# Nanobody substitutions against a Bacteroidota universal stress protein

The target was a universal stress protein from Bacteroidota, possibly one domain of it, and the binder was a nanobody.

Target sequence: MKKVLIALDFDPSAQKIAETGFSFAQRMKAEVTLFHVLANPQHYKLTEHVTIMGFAGRLNTNEELSEKALEPQKISQLFLDKSKHYLGDNHIQTLIGDGDCSEAILKAANKIGAEVIVMGSHSRKWFENTTMGSVTEKVLQNTTIPVLIVPTKKQSKS

Starting nanobody, the first parent sequence: QVQLQESGGGLVQAGGSLRLSCAASGRTLSDYNVGWFRQAPGKEREFVATVITLLDLTVYADFVKGRFTLSRDNAKNMVYLQMNSLKPEDTAVYYCGALPRNAFSDDAKFVAYWGQGTQVTVSS

Predicted structure:
Amino acid sequence: MKKVLIALDFDPSAQKIAETGFSFAQRMKAEVTLFHVLANPQHYKLTEHVTIMGFAGRLNTNEELSEKALEPQKISQLFLDKSKHYLGDNHIQTLIGDGDCSEAILKAANKIGAEVIVMGSHSRKWFENTTMGSVTEKVLQNTTIPVLIVPTKKQSKS
Amino acid sequence: QVQLQESGGGLVQAGGSLRLSCAASGRTLSDYNVGWFRQAPGKEREFVATVITLLDLTVYADFVKGRFTLSRDNAKNMVYLQMNSLKPEDTAVYYCGALPRNAFSDDAKFVAYWGQGTQVTVSS
């Protein structure tokens, strides 16, 4: 069975990355793993009334969020679960990594035997102002697995 | 570094066909994902189609809707774009672009090497 790893950040670009990667994986008849690398805990600070569509950087309802608001791994798993439900395929797998982002992505890809890695034009949007090229360049430099680069819009969208 | 040269552009009536060619030199085509982009006057360069060499797979932009076929001839180090059922909206300069074989994208800003372009004009 062919496998595709889709690396998602907890930010608004996640929806386009996941939709593009999932559509591509369906054309390959590949199994999808949604993958997120844990970030700095401050990245996951949320208000009680934040809504998430599975990809956006907001979480929904007091009941879902009250116990998970400060635990990055639980928030990340909720994000991946909602993303999976949005895509509508029960066979989608989820996986969380930690440590250096590019290293975590490559390790996860090898672990699942991924034939394609899907990444955004930027891989992370937290307090380290890292451009898309930093993590994506490192992944490209350190693997022969094909990488689908999904562009995300910068700047305020007109 | 790979050098790319497009050819085969020209003037054609709506409903007609053209075959664009992209000749690669300096490096073998098999080391790259080579595709086609186009740019109409006043617009940004937009994705048309690409090959993903390691998967032997071709990806097309939605607007293509089966009208264009990308192919390659590794022995001649060539990539082709067969364009059928052409519309005036297809009028543009067509560029071939390349990325190393482990990367592909539908955004022109990620393309590493460009050809010089070939003009396609579709008259009504």
């Amino acid at each position: 069975m062919k496998k595709v790893l889709i690396a998602l950040d907890f930010d608004p670009s996640a929806q386009k990355i996941a939709e593009t990667g999932f559509s591509f994986a369906q054309r390959m008849k590949a199994e999808v793993t949604l993958f997120h690398v844990l970030a700095n805990p401050q990245h996951y600070k949320l208000t009680e009334h934040v809504t998430i569509m599975g990809f956006a950087g907001r979480l929904n309802t007091n009941e879902e969020l009250s116990e998970k608001a400060l635990e990055p791994q639980k928030i990340s798993q909720l994000f991946l679960d909602k993303s999976k439900h949005y895509l509508g395929d029960n066979h989608i797998q989820t996986l969380i990594g930690d440590g250096d982002c590019s290293e975590a992505i490559l390790k996860a890809a090898n672990k699942i035997g991924a034939e394609v890695i899907v990444m955004g034009s930027h891989s992370r949007k937290w307090f380290e102002n890292t451009t898309m090229g930093s993590v994506t360049e490192k992944v490209l430099q350190n693997t022969t697995i094909p990488v689908l680069i999904v562009p995300t819009k910068k700047q305020s969208k007109s | 570094q790979v050098q790319l040269q497009e050819s085969g552009g020209g003037l054609v009536q709506a409903g007609g066909s053209l075959r664009l060619s992209c000749a690669a030199s300096g490096r073998t085509l098999s080391d790259y994902n080579v595709g086609w982009f186009r740019q109409a006057p006043g617009k940004e360069r937009e994705f048309v189609a690409t090959v993903i060499t390691l998967l032997d797979l071709t990806v097309y932009a939605d607007f293509v809707k089966g009208r264009f076929t990308l192919s390659r001839d590794n022995a001649k180090n060539m990539v082709y774009l067969q364009m059928n059922s052409l519309k005036p909206e297809d009028t543009a300069v067509y560029y071939c672009g390349a990325l190393p074989r482990n990367a592909f994208s539908d955004d022109a800003k990620f393309v590493a090497y460009w050809g010089q372009g070939t003009q396609v004009t579709v008259s009504s």

The structures and binding effects described here are all computed, and however plausible they look, none has been measured.

## 1. p.Leu55Met/p.Asp107Val/p.Phe110Leu

The first mutant combined one substitution in CDR2, p.Leu55Met, with two in CDR3, p.Asp107Val and p.Phe110Leu. It was predicted to bind more weakly than the parent sequence. In the parent, binder Phe110 packed against target Ser121, Ile149 and Pro151, Asp107 also rested on Pro151, and Leu55 made only glancing contacts. The model gave no reliable pose for the mutant, so its new contacts are unknown. Leucine lacks the aromatic ring of phenylalanine, which may have cost packing at position 110, but the three effects cannot be separated. The parent was kept.

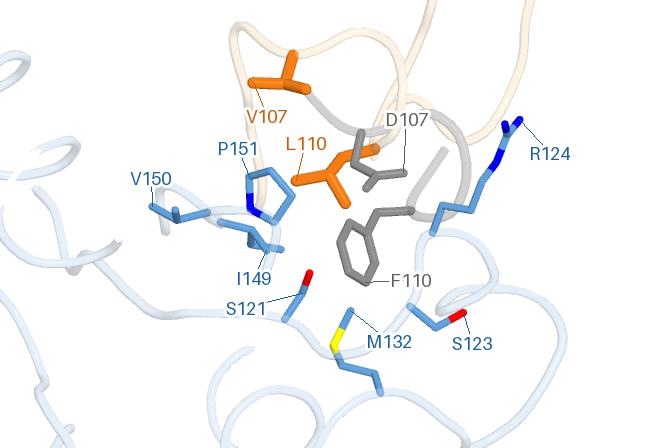
Close-up of p.Phe110Leu and p.Asp107Val near target Ser121, Ile149 and Pro151, with the old side chains gray, the new ones orange and the target's residues blue. Dashes in these pictures mark polar contacts in a single prediction; some don't hold up in repeat predictions, and the text doesn't count them.

## 2. p.Ser105His

This mutant carried a single CDR3 substitution, p.Ser105His, and was predicted to destabilize the complex strongly. The side chain of binder Ser105 had hydrogen-bonded to the backbone of target Ile149, a strand residue. No dependable pose was obtained for the histidine version. Histidine is much bulkier than serine, so it may not have fitted in the same space. Because nothing else changed, the predicted loss belongs to this substitution alone. Serine stayed.

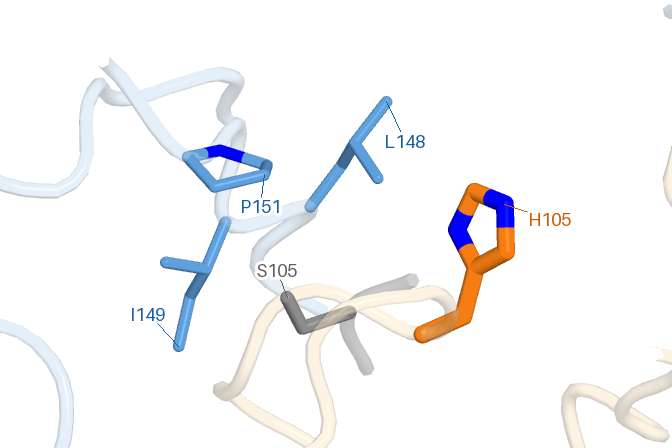
Close-up of p.Ser105His laid onto the earlier design's pose, near target Leu148, Ile149 and Pro151.

## 3. p.Ile52Glu/p.Phe104Tyr

Here p.Ile52Glu in CDR2 was paired with p.Phe104Tyr in CDR3. The pair was expected to reduce affinity. Binder Ile52 had packed on target Phe24, a helix residue. Phe104 had lain against Phe24, Pro146, Val147 and Leu148, while its backbone hydrogen-bonded with the backbones of Val147 and Ile149. The mutant's pose was too uncertain to show what replaced these contacts. A negatively charged glutamate is a poor match for the greasy ring of Phe24, which may explain part of the loss, though the tyrosine cannot be ruled out. Neither substitution was carried forward.

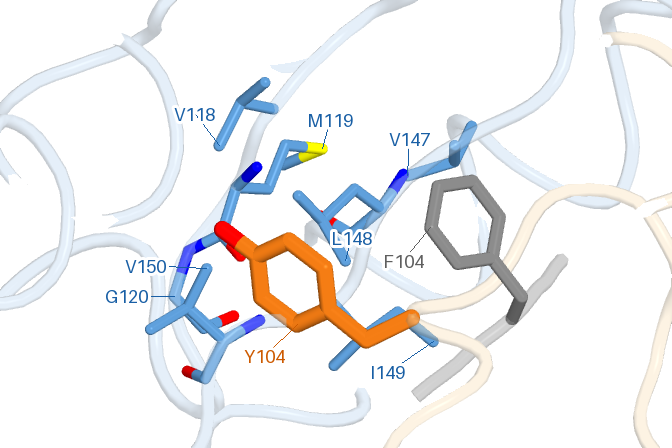
Close-up of p.Phe104Tyr laid onto the earlier design's pose, near target Val147, Leu148 and Ile149.

## 4. p.Leu57Phe

The only change was p.Leu57Phe, in CDR2. This mutant was predicted to bind much more tightly than the parent sequence. Leucine and phenylalanine both packed on target Met28, on the same helix as Phe24, so the listed partner did not change. The aromatic ring probably offers Met28 a broader surface than leucine does. With no companion substitution, the predicted gain can be assigned to Phe57, which joined the parent sequence.

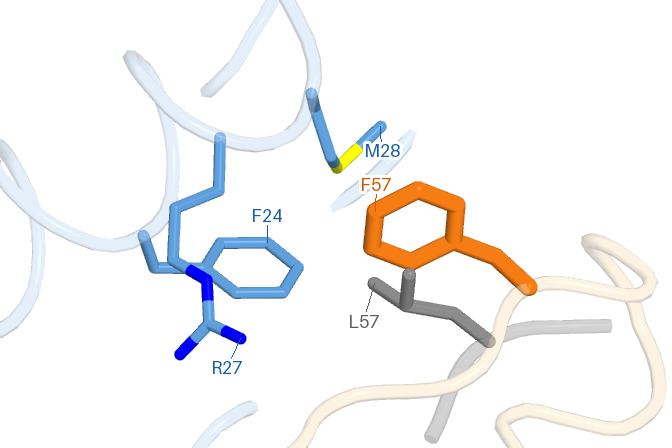
Close-up of p.Leu57Phe beside target Phe24, Arg27 and Met28.

## 5. p.Pro100Asp/p.Ser105Ala/p.Lys109Glu

Three CDR3 substitutions were combined: p.Pro100Asp, p.Ser105Ala and p.Lys109Glu. Together they were predicted to weaken binding severely. In the parent, Pro100 had no lasting contact with the target and Lys109 only brushed Pro151. Ser105 did more, packing on Ile149 and hydrogen-bonding to its backbone through the side chain. Alanine has no hydroxyl with which to make that bond, a likely contributor to the loss. The mutant's pose was unreliable, however, and the two new acidic residues may also have mattered. All three were dropped.

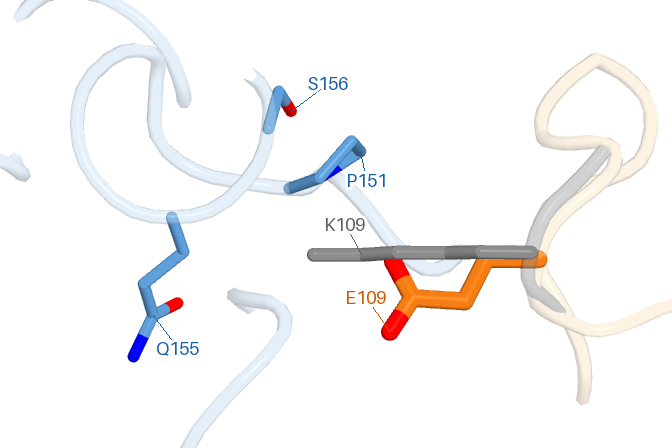
Close-up of p.Lys109Glu laid onto the earlier design's pose, near target Pro151, Gln155 and Ser156.

## 6. p.Phe104Ile/p.Asp106Phe

This mutant moved aromatic character within CDR3, through p.Phe104Ile and p.Asp106Phe. It was predicted to bind more tightly. Ile104 gave up the contacts Phe104 had made with target Phe24 and Val116, but kept Pro146, Val147, Leu148 and both backbone hydrogen bonds. Asp106 had lacked a steady partner, whereas Phe106 packed on Phe24 and Leu148. Swapping a charged side chain for an aromatic one beside these hydrophobic residues is a reasonable explanation, although the pair was never split. Elsewhere, Phe57 gained Arg27 and Asn102 gained Thr144. Both substitutions entered the parent sequence.

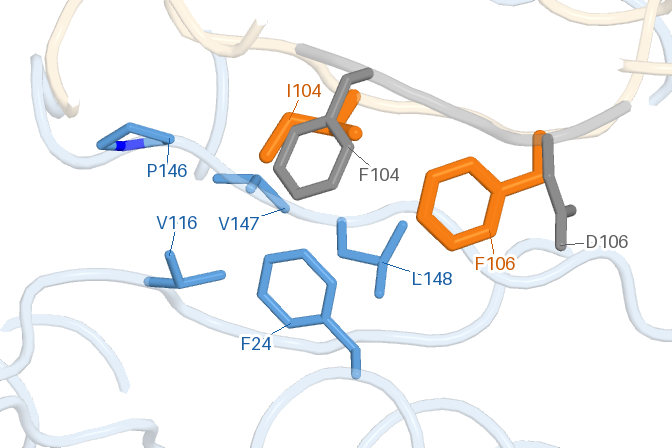
Close-up of p.Phe104Ile and p.Asp106Phe near target Phe24, Val116, Pro146, Val147 and Leu148.

## 7. p.Val34Met

Position 34 lies in CDR1, and p.Val34Met was tested alone. Predicted affinity was essentially unchanged. Neither valine nor methionine made steady contact with the target, which fits the neutral result. Small shifts appeared elsewhere: Phe57 gained Phe24 and Asn102 lost Thr144. The parent sequence kept its valine.

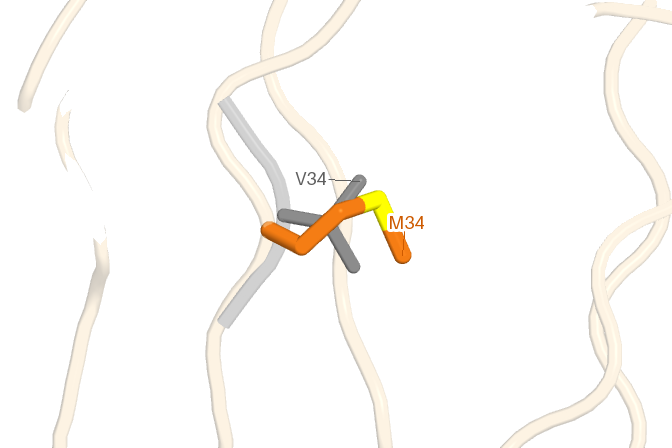
Close-up of p.Val34Met, where no target residue is close enough to be drawn.

## 8. p.Phe57Trp/p.Ile104Leu/p.Phe106Ile

This mutant joined p.Phe57Trp in CDR2 to p.Ile104Leu and p.Phe106Ile in CDR3. It was expected to reduce affinity greatly. Trp57 actually touched more of the target, reaching Lys2, Phe24, Met28, Glu115 and Val116, though it left Arg27. Leu104 lost Pro146 but kept its backbone hydrogen bonds. Ile106 swapped Phe24 and Leu148 for Thr20, and Leu55 lost Met28. Losing the aromatic ring at 106 may have hurt, but the shared result assigns no blame. It does show that more contacts at one position need not improve the prediction. The parent was retained.

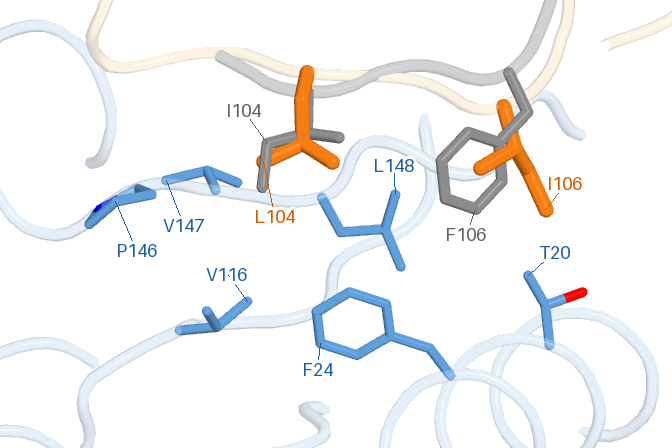
Close-up of p.Ile104Leu and p.Phe106Ile near target Thr20, Phe24, Pro146, Val147 and Leu148.

## 9. p.Ile52Thr/p.Leu99Phe/p.Ser105Met

The substitutions were p.Ile52Thr in CDR2 with p.Leu99Phe and p.Ser105Met in CDR3. Much weaker binding was predicted. Ile52 had packed on target Phe24 and Pro146, and Thr52 held neither. Phe99 lost even the light touch Leu99 had made with Trp126. Met105 did pack on Ile149, which Ser105 now only grazed, yet this did not rescue the mutant. Threonine is smaller and more polar than isoleucine, a plausible cause of the lost CDR2 packing. None of the three was adopted.

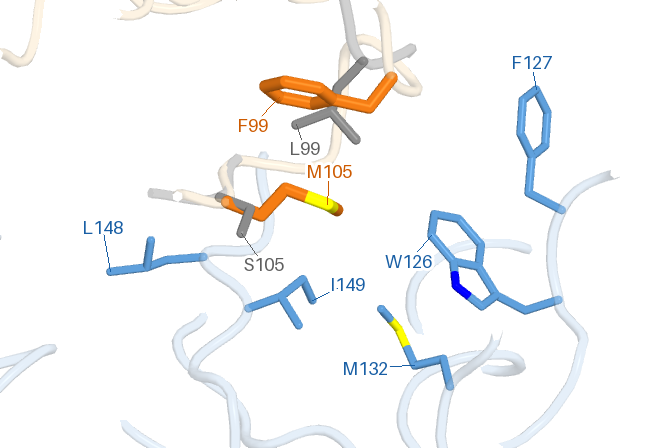
Close-up of p.Ser105Met and p.Leu99Phe near target Trp126, Phe127, Leu148 and Ile149.

## 10. p.Ile52Thr/p.Phe57Ile/p.Pro100Ile

Here p.Ile52Thr returned, alongside p.Phe57Ile in CDR2 and p.Pro100Ile in CDR3. The mutant was predicted to destabilize the complex by a wide margin. In the parent, Ile52 packed on Phe24 and Pro146, Phe57 on Arg27 and Met28, and Pro100 on Phe127. No trustworthy pose showed what became of them. Isoleucine has no aromatic ring to replace that of Phe57, which may account for some of the loss. The parent sequence stood.

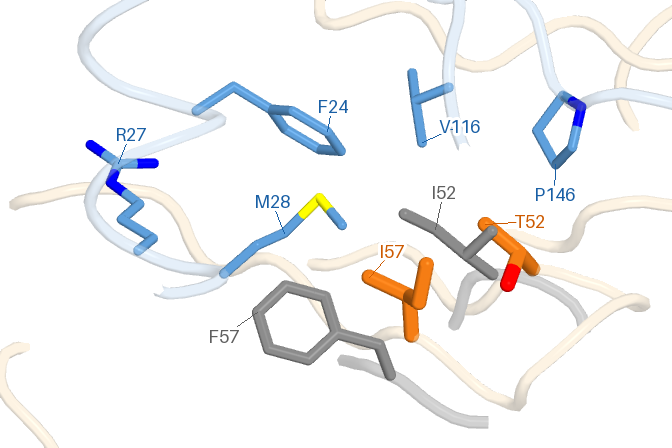
Close-up of p.Phe57Ile and p.Ile52Thr near target Phe24, Arg27, Met28 and Pro146.

## 11. p.Asn102Arg/p.Ala103Val/p.Lys109Glu

All three substitutions fell in CDR3: p.Asn102Arg, p.Ala103Val and p.Lys109Glu. The mutant was expected to enhance affinity. Like Asn102, Arg102 used its side chain to hydrogen-bond to the backbone of target Leu140, and it kept the backbone pairing with Val147. It packed on Thr143 rather than Thr144. Val103 made the same slight contacts as alanine, and Glu109 lost a faint touch on Lys125. Ile104 gained Val116, but Ile52, Leu55 and Val59 each lost a contact. This mixed picture does not explain the predicted gain. All three substitutions were carried forward as a group.

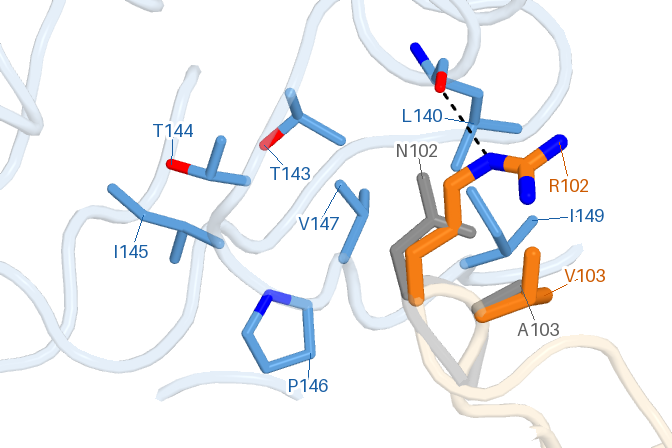
Close-up of p.Asn102Arg and p.Ala103Val near target Leu140, Thr143, Thr144 and Val147.

## 12. p.Phe57Asp/p.Phe110Pro

This mutant replaced two aromatic residues, through p.Phe57Asp in CDR2 and p.Phe110Pro in CDR3. Weaker binding was predicted. Asp57 held neither Arg27 nor Met28, while Pro110 kept Ile149 and Pro151 but lost Ser121. Ile104 also lost Val116 and Val147. Aspartate is small and charged, so it offers little to the hydrophobic side chain of Met28. The parent sequence kept both phenylalanines.

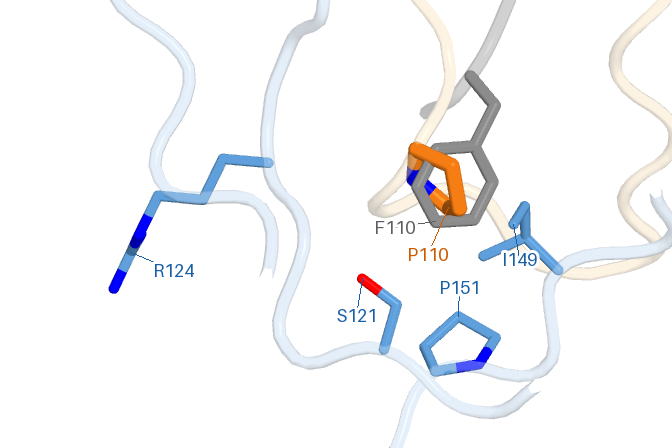
Close-up of p.Phe110Pro near target Ser121, Ile149 and Pro151.

## 13. p.Leu54Ile/p.Leu55Ala/p.Ile104Leu

Three hydrophobic residues were exchanged for others: p.Leu54Ile and p.Leu55Ala in CDR2, and p.Ile104Leu in CDR3. The result was a large predicted loss of affinity. Ile54 still packed on Pro146. Ala55 lost Met28, and Leu104 lost Val116 and Val147 while preserving its backbone hydrogen bonds. Alanine is probably too short to replace leucine's contact with Met28. New contacts from Val59 to Phe24 and from Phe110 to Ser123 did not compensate. The parent was unchanged.

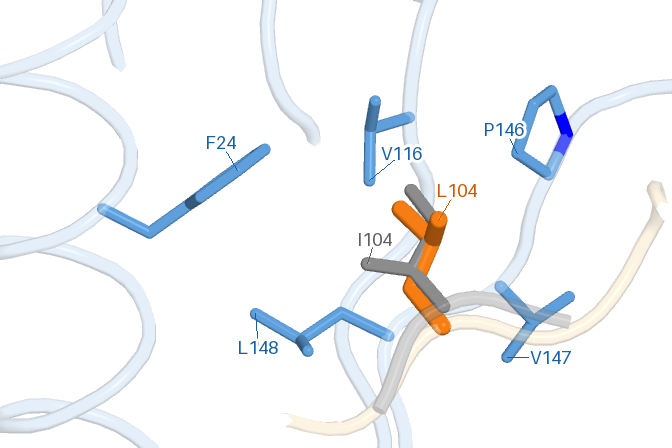
Close-up of p.Ile104Leu near target Val116, Pro146, Val147 and Leu148.

## 14. p.Ile52Arg/p.Leu55Asn/p.Val103Ile

This combination placed p.Ile52Arg and p.Leu55Asn in CDR2 and p.Val103Ile in CDR3. It was predicted to bind far more weakly. Ile52 had packed on Phe24 and Leu55 on Met28, whereas Val103 only skimmed Leu140, Val147 and Ile149. The mutant's own contacts could not be modelled with confidence. Charged arginine and polar asparagine are poor replacements for hydrophobic side chains there, a likely part of the problem. No substitution was kept.

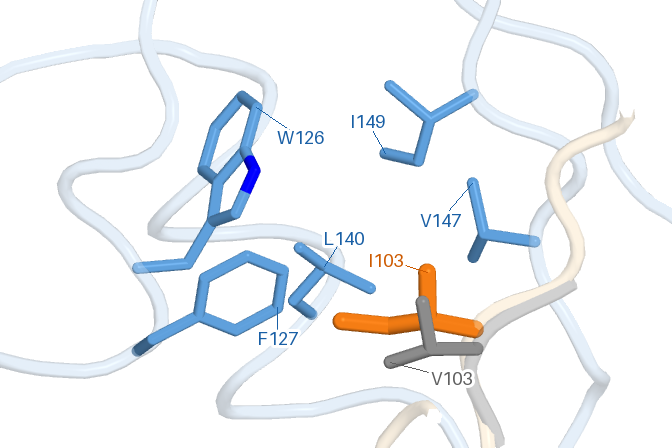
Close-up of p.Val103Ile near target Leu140, Val147 and Ile149.

## 15. p.Arg102Val/p.Ser105Tyr/p.Phe110Gln

The CDR3 substitutions were p.Arg102Val, p.Ser105Tyr and p.Phe110Gln. Their combination was expected to reduce affinity. Val102 still packed on Thr143 and paired with the Val147 backbone, but it lost the side-chain hydrogen bond to Leu140, which valine cannot form. Tyr105 packed on Ile149, yet Gln110 lost all of Phe110's steady contacts. The individual contributions remain unresolved, and the parent sequence was retained.

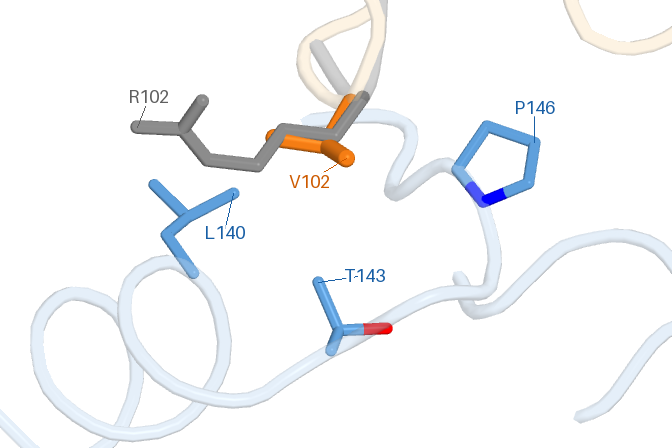
Close-up of p.Arg102Val near target Leu140, Thr143 and Pro146.

## 16. p.Phe57Tyr/p.Asp107Thr

The mutant combined p.Phe57Tyr in CDR2 with p.Asp107Thr in CDR3. Its predicted affinity was about the same as the parent's. Tyr57 still packed on Met28, and its side chain exchanged packing on Arg27 for a hydrogen bond to that residue's backbone. Thr107 stayed against Pro151. Tyrosine keeps the aromatic ring, which may be why the pair was tolerated. Neither substitution was adopted.

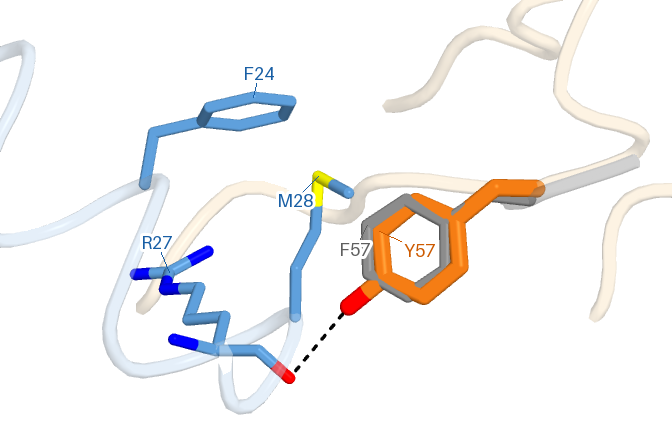
Close-up of p.Phe57Tyr near target Phe24, Arg27 and Met28.

## The final design

The best design overall was the mutant from trial 11, predicted to bind far more tightly than the starting nanobody. It carried p.Leu57Phe/p.Asn102Arg/p.Ala103Val/p.Phe104Ile/p.Asp106Phe/p.Lys109Glu.

Final sequence: QVQLQESGGGLVQAGGSLRLSCAASGRTLSDYNVGWFRQAPGKEREFVATVITLLDFTVYADFVKGRFTLSRDNAKNMVYLQMNSLKPEDTAVYYCGALPRRVISFDAEFVAYWGQGTQVTVSS

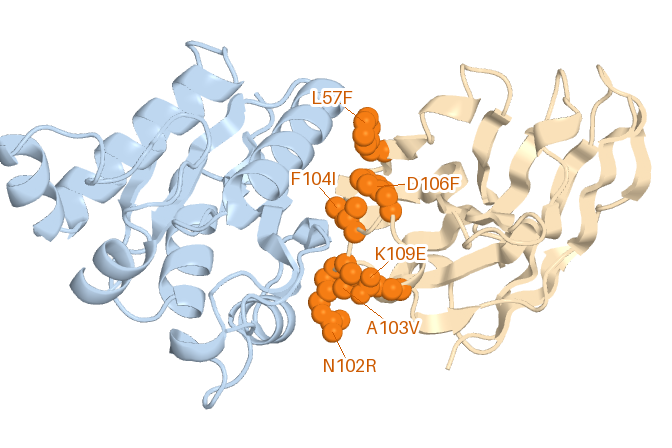
The whole final complex, with the target pale blue, the binder pale orange and the side chains that differ from the start shown as orange spheres.

## What this target wants from a binder

The predictions favor a hydrophobic CDR2 against the target's helix residues Phe24 and Met28. Position 57 carries the clearest lesson: phenylalanine beat leucine on its own, and tyrosine appeared tolerable. Isoleucine, aspartate and tryptophan there appeared only in losing combinations. Isoleucine at 52 and leucine at 55 also look worth keeping, since every mutant that replaced either one fell behind, though always with other changes present.

In CDR3, the predictions favor isoleucine at 104 with phenylalanine at 106, a pair tested only together, against Phe24 and the Pro146 to Leu148 stretch. Phenylalanine at 110 suits Ser121, Ile149 and Pro151, and its replacements all sat in weaker mutants. Arginine at 102 can reach the Leu140 backbone, but its benefit was not isolated. Position 105 favors small serine: histidine alone was costly, and larger residues that gained packing on Ile149 still came in losing groups. Outside the loops, the backbone of Tyr60 and the acidic side chain of Asp62 both engage target Arg27, so they are sensible to preserve.

What to avoid, on these predictions, is charge or polarity at the buried CDR2 positions, bulk at 105, and judging a substitution by its number of contacts alone.